The target is a DUF3303 domain-containing protein from a Caldilineaceae bacterium.

Target sequence: MKFLIVSKPRGSILQNASPEAIQQGKDMIQQGMDKGIIEAAYGLVSGGSVWVVNVDSNESLATWLRRYKFIYVHDVEVTPITDLNDLLDGYISHRS

Starting antibody Fv, numbered sequentially along each chain: VH: QVQLQQSGPGLVKPSQTLSLTCTVAGGSIREGGTFWSWIRQPAGKGLEWIGRIYYTGYTIYNPSLKSRVTISVDTSKNQFSLRLSSVTAEDTAVYYCARIRYLFETDSHVIDVWGKGTTVTVSS VL: AIRMTQSPSSLSASVGDRVTITCQASQDISKYLNWYQQKPGKAPKLLIYVASRLYTGVPSRFSGSGFGTDFTFTISSLQPEDIATYYCQQSFSPRFTFGQGTKLEIK

Folding the sequences together gives this model.
Amino acid sequence: MKFLIVSKPRGSILQNASPEAIQQGKDMIQQGMDKGIIEAAYGLVSGGSVWVVNVDSNESLATWLRRYKFIYVHDVEVTPITDLNDLLDGYISHRS
Amino acid sequence: QVQLQQSGPGLVKPSQTLSLTCTVAGGSIREGGTFWSWIRQPAGKGLEWIGRIYYTGYTIYNPSLKSRVTISVDTSKNQFSLRLSSVTAEDTAVYYCARIRYLFETDSHVIDVWGKGTTVTVSS
Amino acid sequence: AIRMTQSPSSLSASVGDRVTITCQASQDISKYLNWYQQKPGKAPKLLIYVASRLYTGVPSRFSGSGFGTDFTFTISSLQPEDIATYYCQQSFSPRFTFGQGTKLEIK
């Protein structure tokens, strides 16, 4: 199951982060990619980040967000997504 | 039940490129938390991990082989492949394709599915 | 690279014996150790993961323990079908490494 996650820090968390805290965030991204959970991660130029995450259930997603402490320090918006061509192929099949 | 079906030539000449393909049956190569891997075993010897690929193309290789190895994925064919360049007699081995799976509950990785193996001989 | 050292390299035992194999990592790998069984002419098969958990369908005579650098694999009562080579493998790093193997034979 794939999810688009838009994450925006509450207040000035990034402005006050030490170099060590920033490096820990980078290591977290690499670990998420190494586990096959994070497929993509981008920074928003205006602040925050966008993630494509692939997990097996809603429960796994909730636990992953808590494990990376997203829910404590970020406003997180979660949208289910799928492959666009797969979605469009389904529309074609339904109309045939 | 995911099954791995290996194909490729069993004889390769020195200095040429070894090329093997693995087809994923009974499942999707695009499964999250899943990596597709190659492992080799010289006759009468131990197992050597070669590398892995995520279906998006993200790879990790054994450092001792990195300069000669390429693992690739073709999601449209549900396949992944191994290329090993500039082979010598030391590359003679049984080559296995395998599935590495991330187990969320234990936060761990396992090799839970193996192909049957392909014996590759490097000889003139 | 994380080196994995198995002991012994080979072992001969009678049916019904308790068999113990050890595995030592060159650094702390926490619980992240797997055990595989490879019968002659066959691909390896997962038996144990995270040091101590049995994989689905694995008989209860197989067990594992350990944490950090020192790990133990045990067959509580050896059966004839347990003739195989056994490998430990660390999964602490995404760059997997295997022990050199332990060949188990029946007396």

All structures and binding outcomes here are computed predictions, with no measurements behind them.

## Heavy-chain F104I/H109L

In CDR-H3, Phe104 rests against target Ser60 and His109 against target Lys35. For this mutant, we'd expect stronger binding than the starting design's, and it becomes the incumbent. Ile104 reaches target Ser60, Thr63 and Trp64, and its backbone hydrogen-bonds to Arg67, while Leu109 only grazes target Asp34. The branched side chain may fit this helical surface better, though neither swap is tested alone.

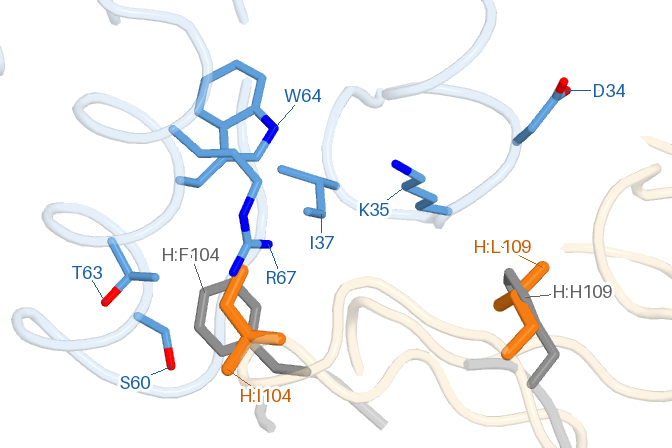
Heavy-chain F104I/H109L near target Lys35, Ser60, Thr63, Trp64 and Arg67, with old side chains gray, new ones orange and target residues blue. Each close-up shows one of several predicted models, with close polar atoms joined by dashes; the discussion ignores those that don't recur across predictions.

## Heavy-chain G32S/G33L

In CDR-H1, Gly32 brushes target Gly36 and Asn54, and Gly33 makes a backbone hydrogen bond to Gly36. The pair is expected to raise affinity and is carried forward. Ser32 lies against target Asn54 and Val55, and Leu33 against Ile37, Val55 and Asp56. Covering this partly hydrophobic patch apparently outweighs losing the salt bridges from heavy-chain Arg30 to target Asp83 and Asp86.

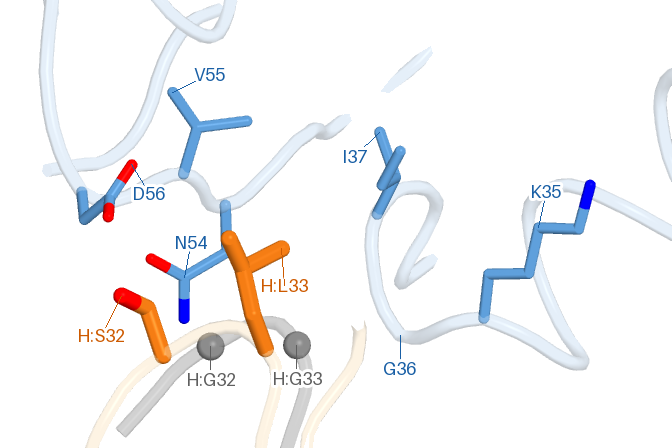
Heavy-chain G32S/G33L beside target Gly36, Ile37, Asn54, Val55 and Asp56.

## Heavy-chain S32D/Y54A/Y102D

Ser32 touches target Asn54 and Val55, and Tyr54 hydrogen-bonds to target Glu39 and Asn54. Tyr102 lies on target Lys35 and Ile37 and hydrogen-bonds to Arg67. The prediction is a severe impairment, with no reliable binding pose. Removing two rings and placing charges beside nonpolar residues could each contribute.

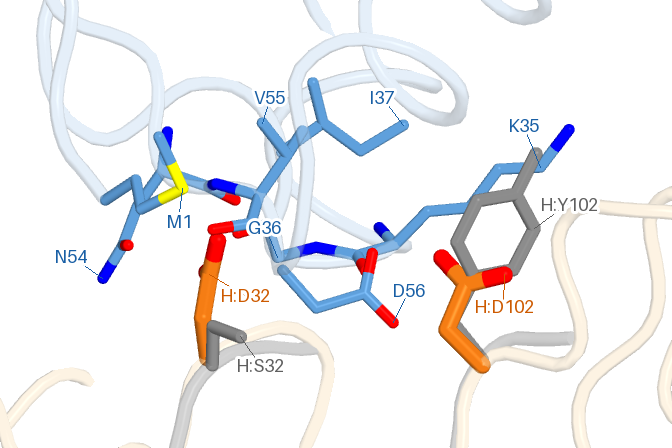
Heavy-chain Y102D and S32D overlaid on the incumbent's pose, near target Lys35, Ile37, Asn54 and Val55.

## Heavy-chain Y102F/L103Y

Tyr102 contacts target Lys35, Ile37 and Arg67, while Leu103 has no stable partner. Computed binding is essentially unaltered, so the incumbent stays. Phe102 keeps the packing but loses the Arg67 hydrogen bond, and Tyr103 makes no lasting contact. This suggests that the ring at 102 matters more than its hydroxyl.

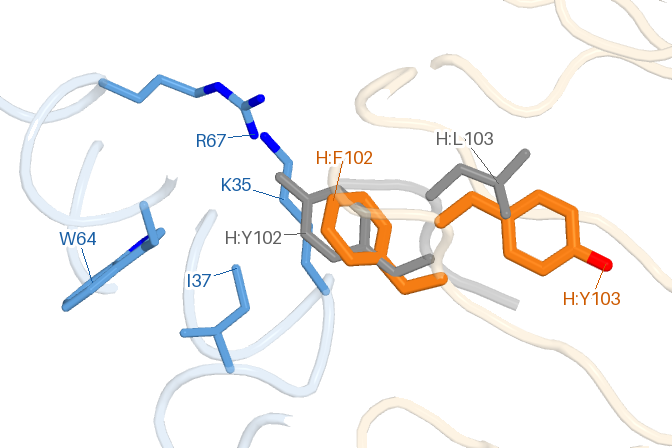
Heavy-chain Y102F/L103Y with target Lys35, Ile37, Trp64 and Arg67.

## Heavy-chain Y54L/L103S

Tyr54, in CDR-H2, hydrogen-bonds to target Glu39 and Asn54, whereas Leu103 has no regular contact. The mutant's predicted grip is tighter than before, making it the new incumbent. Neither new residue engages the target consistently, but heavy-chain Ile104 now packs against target Ile37 and Val55 as well as Trp64. The benefit may be indirect, with CDR-H3 settling further onto hydrophobic surface.

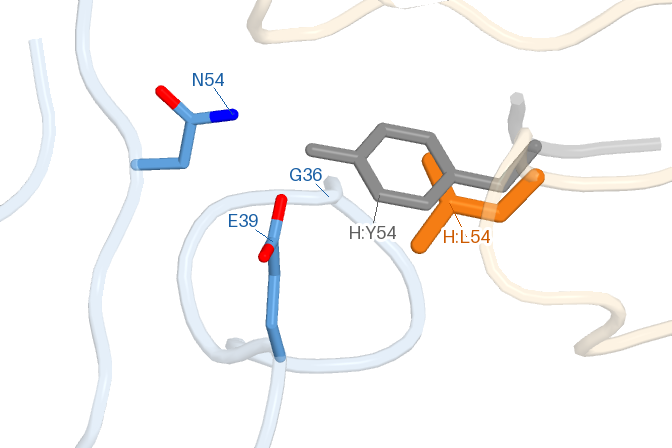
Heavy-chain Y54L near target Gly36, Glu39 and Asn54.

## Light-chain S30G/Y55H

Neither Ser30 in CDR-L1 nor Tyr55 in CDR-L2 has a lasting target contact. We'd expect binding on par with the incumbent's, and the swaps are not kept. The replacements also stay off the interface, which probably explains the indifference.

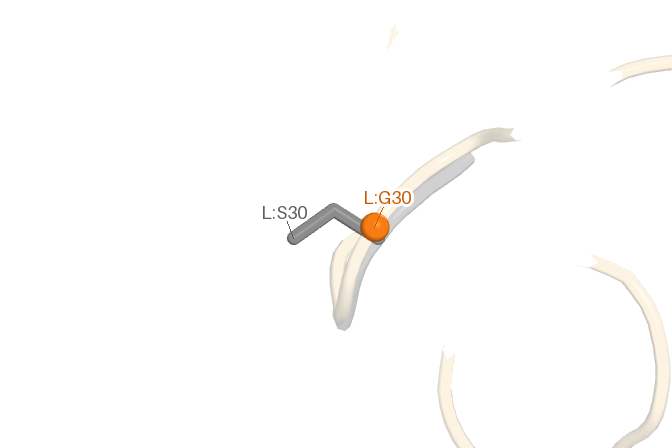
Light-chain S30G, with no target residue close enough to draw.

## Heavy-chain S32T/Y55E/Y102F

Ser32 sits on target Asn54 and Val55, Tyr55 hydrogen-bonds to target Lys2 and Glu39, and Tyr102 contacts target Lys35, Ile37 and Arg67. These swaps are expected to lower affinity sharply. Thr32 only skims the target, Glu55 loses contact, and Phe102 keeps its packing. Since Y102F was tolerated earlier, suspicion falls on the other two. A glutamate at 55 may be repelled by target Glu39.

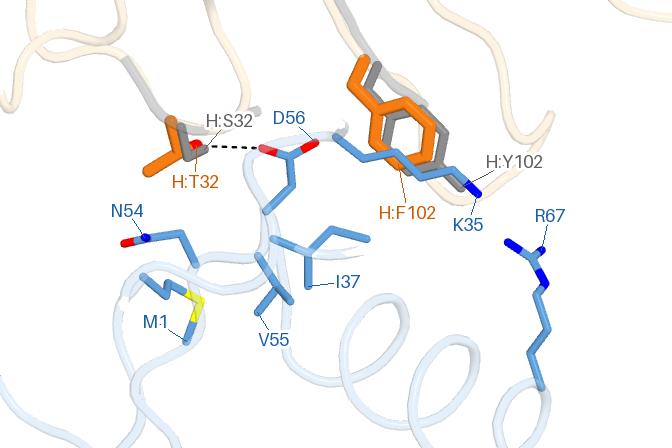
Heavy-chain S32T and Y102F with target Lys35, Ile37, Asn54, Val55 and Arg67.

## Heavy-chain L33N/Y102E

Leu33 covers target Ile37, Val55 and Asp56, and Tyr102 also leans on Ile37, along with Lys35. A large impairment is probable, and no dependable pose emerges. Both swaps put polar groups where nonpolar surface met Ile37, a cost that nearby target Lys35 and Arg67 seemingly cannot offset by attracting the glutamate.

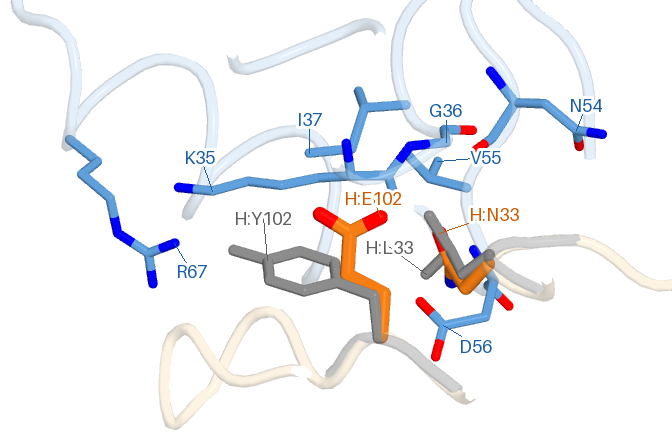
Heavy-chain L33N/Y102E overlaid on the incumbent's pose, near target Lys35, Ile37, Val55 and Arg67.

## Heavy-chain Y58F/I104V

Tyr58 hydrogen-bonds to target Gln30 and Asp34 and rests on Met33. Ile104 spans target Ile37, Val55, Ser60, Thr63 and Trp64. Computed binding is about the same, and the incumbent stands. Phe58 merely brushes Met33, while Val104 gives up Ile37 and Val55 but keeps the helix contacts and the backbone bond to target Arg67. The lost contacts appear dispensable here.

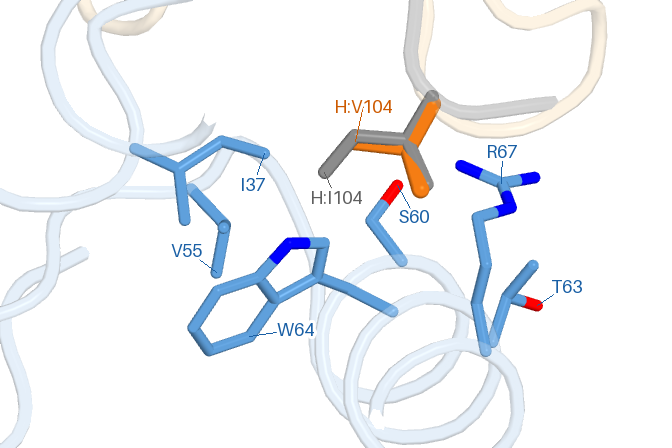
Heavy-chain I104V with target Ile37, Val55, Ser60, Thr63, Trp64 and Arg67.

## Heavy-chain Y102W with light-chain P94G

Tyr102 contacts target Lys35, Ile37 and Arg67, and Pro94 in CDR-L3 rests on target Asp34. The modelled grip is far looser than before. Trp102 adds target Trp64 but lacks the Arg67 bond, Gly94 loses contact, and heavy-chain Ile104 leaves target Ile37 and Val55. The larger ring may crowd CDR-H3, or glycine may loosen CDR-L3.

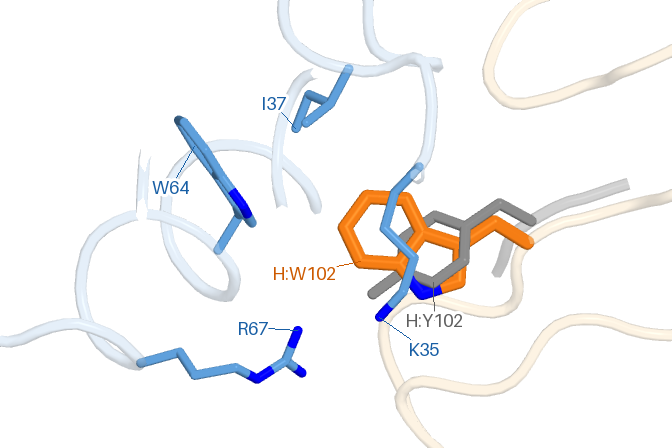
Heavy-chain Y102W with target Lys35, Ile37, Trp64 and Arg67.

## Heavy-chain R52V/T56I with light-chain P94D

Arg52 hydrogen-bonds to the backbone of target Asp34, Pro94 lies against that same residue, and Thr56 grazes target Glu39. We'd expect much weaker binding than the incumbent's, and the model finds no convincing pose. Removing a positive charge and adding a negative one beside Asp34 is a plausible cause.

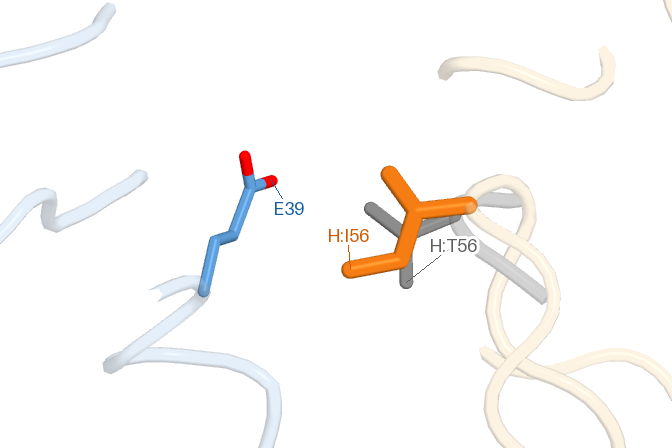
Heavy-chain T56I overlaid on the incumbent's pose, beside target Glu39.

## Heavy-chain S108T/D112E with light-chain L54F

None of the three original residues touches the target consistently. The combination is expected to raise affinity and becomes the incumbent. The new side chains make no stable contacts either. Elsewhere, heavy-chain Leu54, Thr56 and Ile60 gain packing on target Gly36, Glu39 and Asp34 respectively, while heavy-chain Leu33 and Ile104 each shed a contact. A small shift in the loops is possible, but the contacts give no clear explanation.

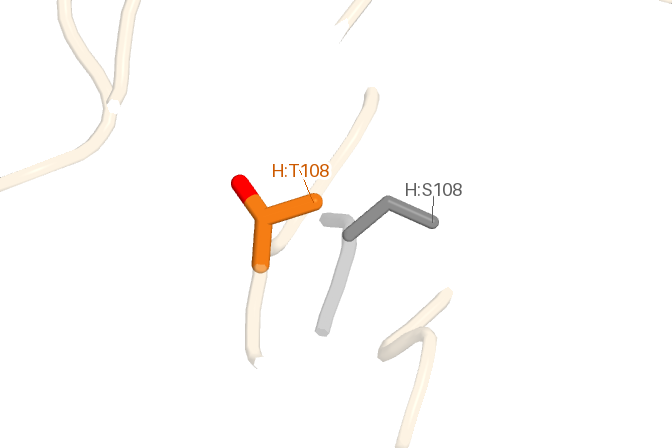
Heavy-chain S108T, with no target residue near enough to show.

## Heavy-chain Y58P with light-chain P94F

Tyr58 contacts target Gln30, Met33 and Asp34, and Pro94 also meets Asp34. The likely effect on binding is an impairment. Pro58 loses contact, while Phe94 reaches target Asp34 and Lys35. Heavy-chain Arg30 and Ser32 gain polar bonds, but heavy-chain Phe35 slips off target Asp34 and Gly36. Either swap might displace the binder along this helix.

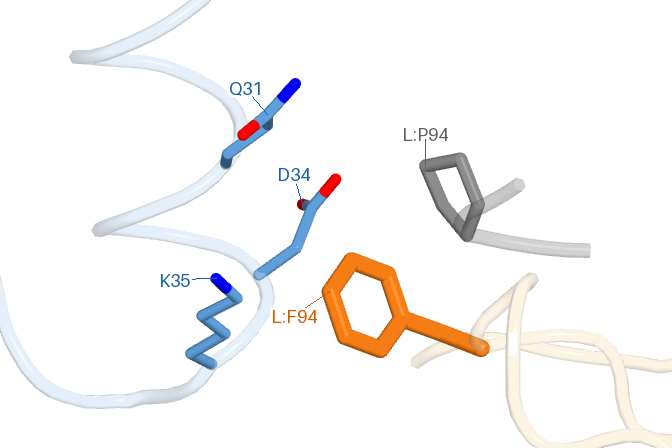
Light-chain P94F beside target Gln31, Asp34 and Lys35.

## Heavy-chain Y55L/D107S/L109D

Tyr55 bonds to target Lys2 and Glu39, Asp107 forms salt bridges with target Lys35 and Arg67, and Leu109 now rests on Lys35. Computed binding is far weaker, with no trustworthy pose. Two sets of polar links are removed at once, and an aspartate at 109 apparently cannot stand in for the one at 107.

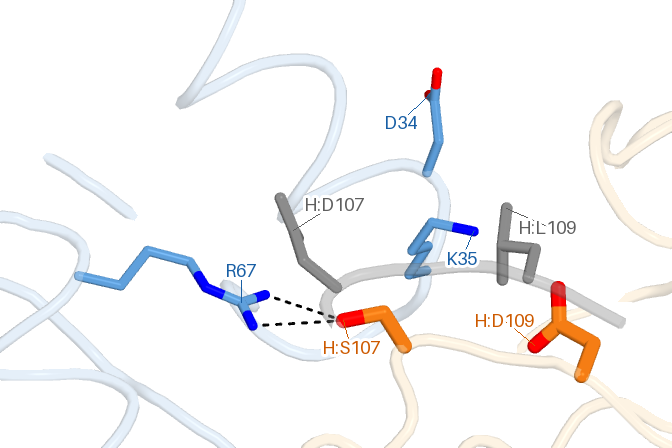
Heavy-chain D107S and L109D overlaid on the incumbent's pose, near target Asp34, Lys35 and Arg67.

## Heavy-chain S32H/R52N

Ser32 lies on target Asn54 and Val55, and Arg52 bonds to the backbone of target Asp34. The predicted grip is much looser than before. His32 hydrogen-bonds to Asn54 but leaves Val55, Asn52 loses contact, and heavy-chain Tyr55 comes away from target Glu39. Asparagine is probably too short to replace arginine, and histidine may be too bulky at 32.

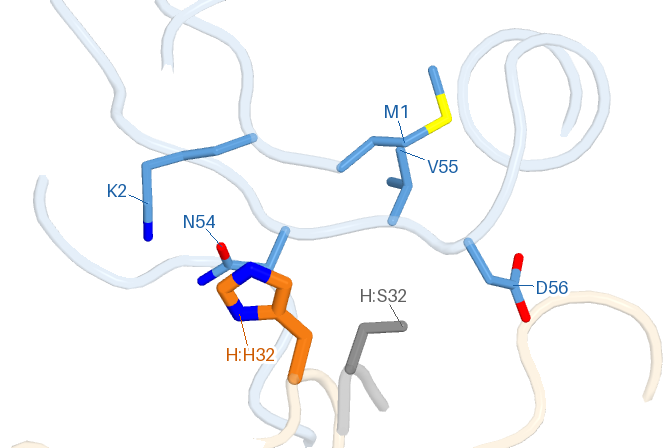
Heavy-chain S32H among target Lys2, Asn54, Val55 and Asp56.

## Heavy-chain Y55R/D107N

Tyr55 links target Lys2 and Glu39, and Asp107 pairs with target Lys35 and Arg67. We'd expect far weaker binding than the incumbent's. Arg55 bonds to target Asn54 but brings its positive charge close to Lys2. Asn107 still touches Lys35 and Arg67, without the salt bridges. Both swaps plausibly worsen the charge match.

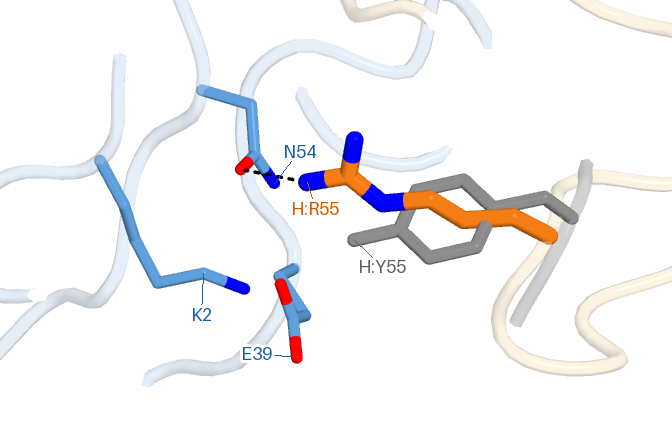
Heavy-chain Y55R with target Lys2, Glu39 and Asn54.

## Heavy-chain S32G/L33G

Ser32 and Leu33 together cover target Ile37, Asn54 and Val55. Restoring the starting glycines is expected to lower affinity greatly. They make only glancing contacts, and heavy-chain Ile104 also loses target Ile37 and Thr63. This mirrors the earlier predicted gain and suggests that the pair helps seat CDR-H3 too.

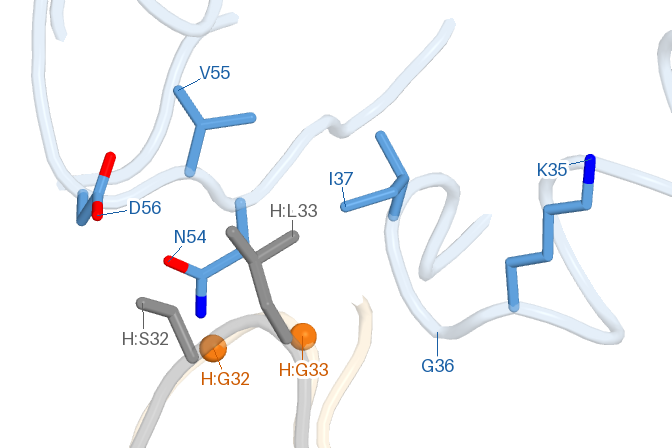
Heavy-chain S32G/L33G beside target Gly36, Ile37, Asn54 and Val55.

## Heavy-chain Y58N/L109E

Tyr58 contacts target Gln30, Met33 and Asp34, and Leu109 lies against target Lys35. The prediction is a major impairment. Asn58 barely reaches Met33, and Glu109 grazes Lys35 without forming a salt bridge. Heavy-chain Leu33 also slips off target Ile37. Given that Phe58 was tolerated, losing the ring may matter, as may adding charge at 109.

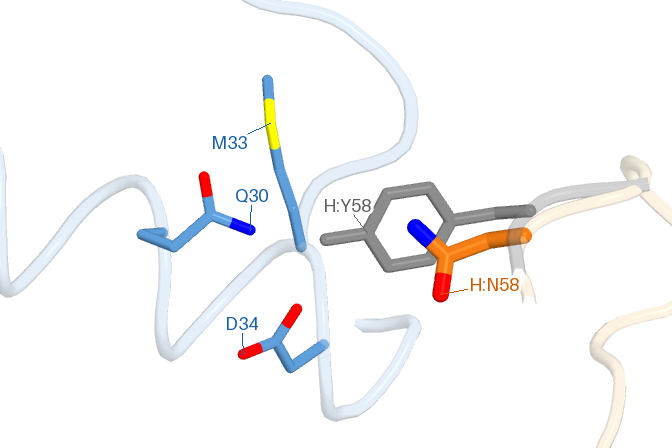
Heavy-chain Y58N with target Gln30, Met33 and Asp34.

## What the target favors

The best design carries heavy-chain G32S/G33L/Y54L/L103S/F104I/S108T/H109L/D112E and light-chain L54F. It has a confidently modelled interface and is predicted to bind far better than the start.

Final sequence: VH: QVQLQQSGPGLVKPSQTLSLTCTVAGGSIRESLTFWSWIRQPAGKGLEWIGRILYTGYTIYNPSLKSRVTISVDTSKNQFSLRLSSVTAEDTAVYYCARIRYSIETDTLVIEVWGKGTTVTVSS VL: AIRMTQSPSSLSASVGDRVTITCQASQDISKYLNWYQQKPGKAPKLLIYVASRFYTGVPSRFSGSGFGTDFTFTISSLQPEDIATYYCQQSFSPRFTFGQGTKLEIK

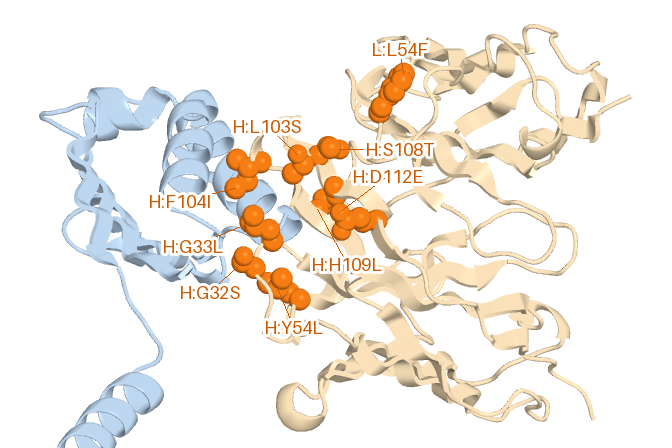
The final complex, with the target pale blue, the binder pale orange and side chains that differ from the start as orange spheres.

The predictions favor nonpolar cover over target Ile37, Val55 and Trp64. On the heavy chain, that means leucine at 33 beside a small serine at 32, isoleucine or valine at 104, and tyrosine or phenylalanine at 102. Around this core, they favor heavy-chain Asp107 facing target Lys35 and Arg67, Leu109 against Lys35, and Tyr55 between target Lys2 and Glu39. Near target Asp34, they favor keeping heavy-chain Phe35, Arg52 and an aromatic ring at 58, along with light-chain Pro94.

Mutants fare poorly in the predictions when they carry acids at heavy-chain 102 or 109, either charge at 55, glycines at 32 and 33, or anything larger than serine at 32. The same goes for those lacking heavy-chain Arg52 or Asp107. Because every swap comes in combination, these single-position preferences remain inferences.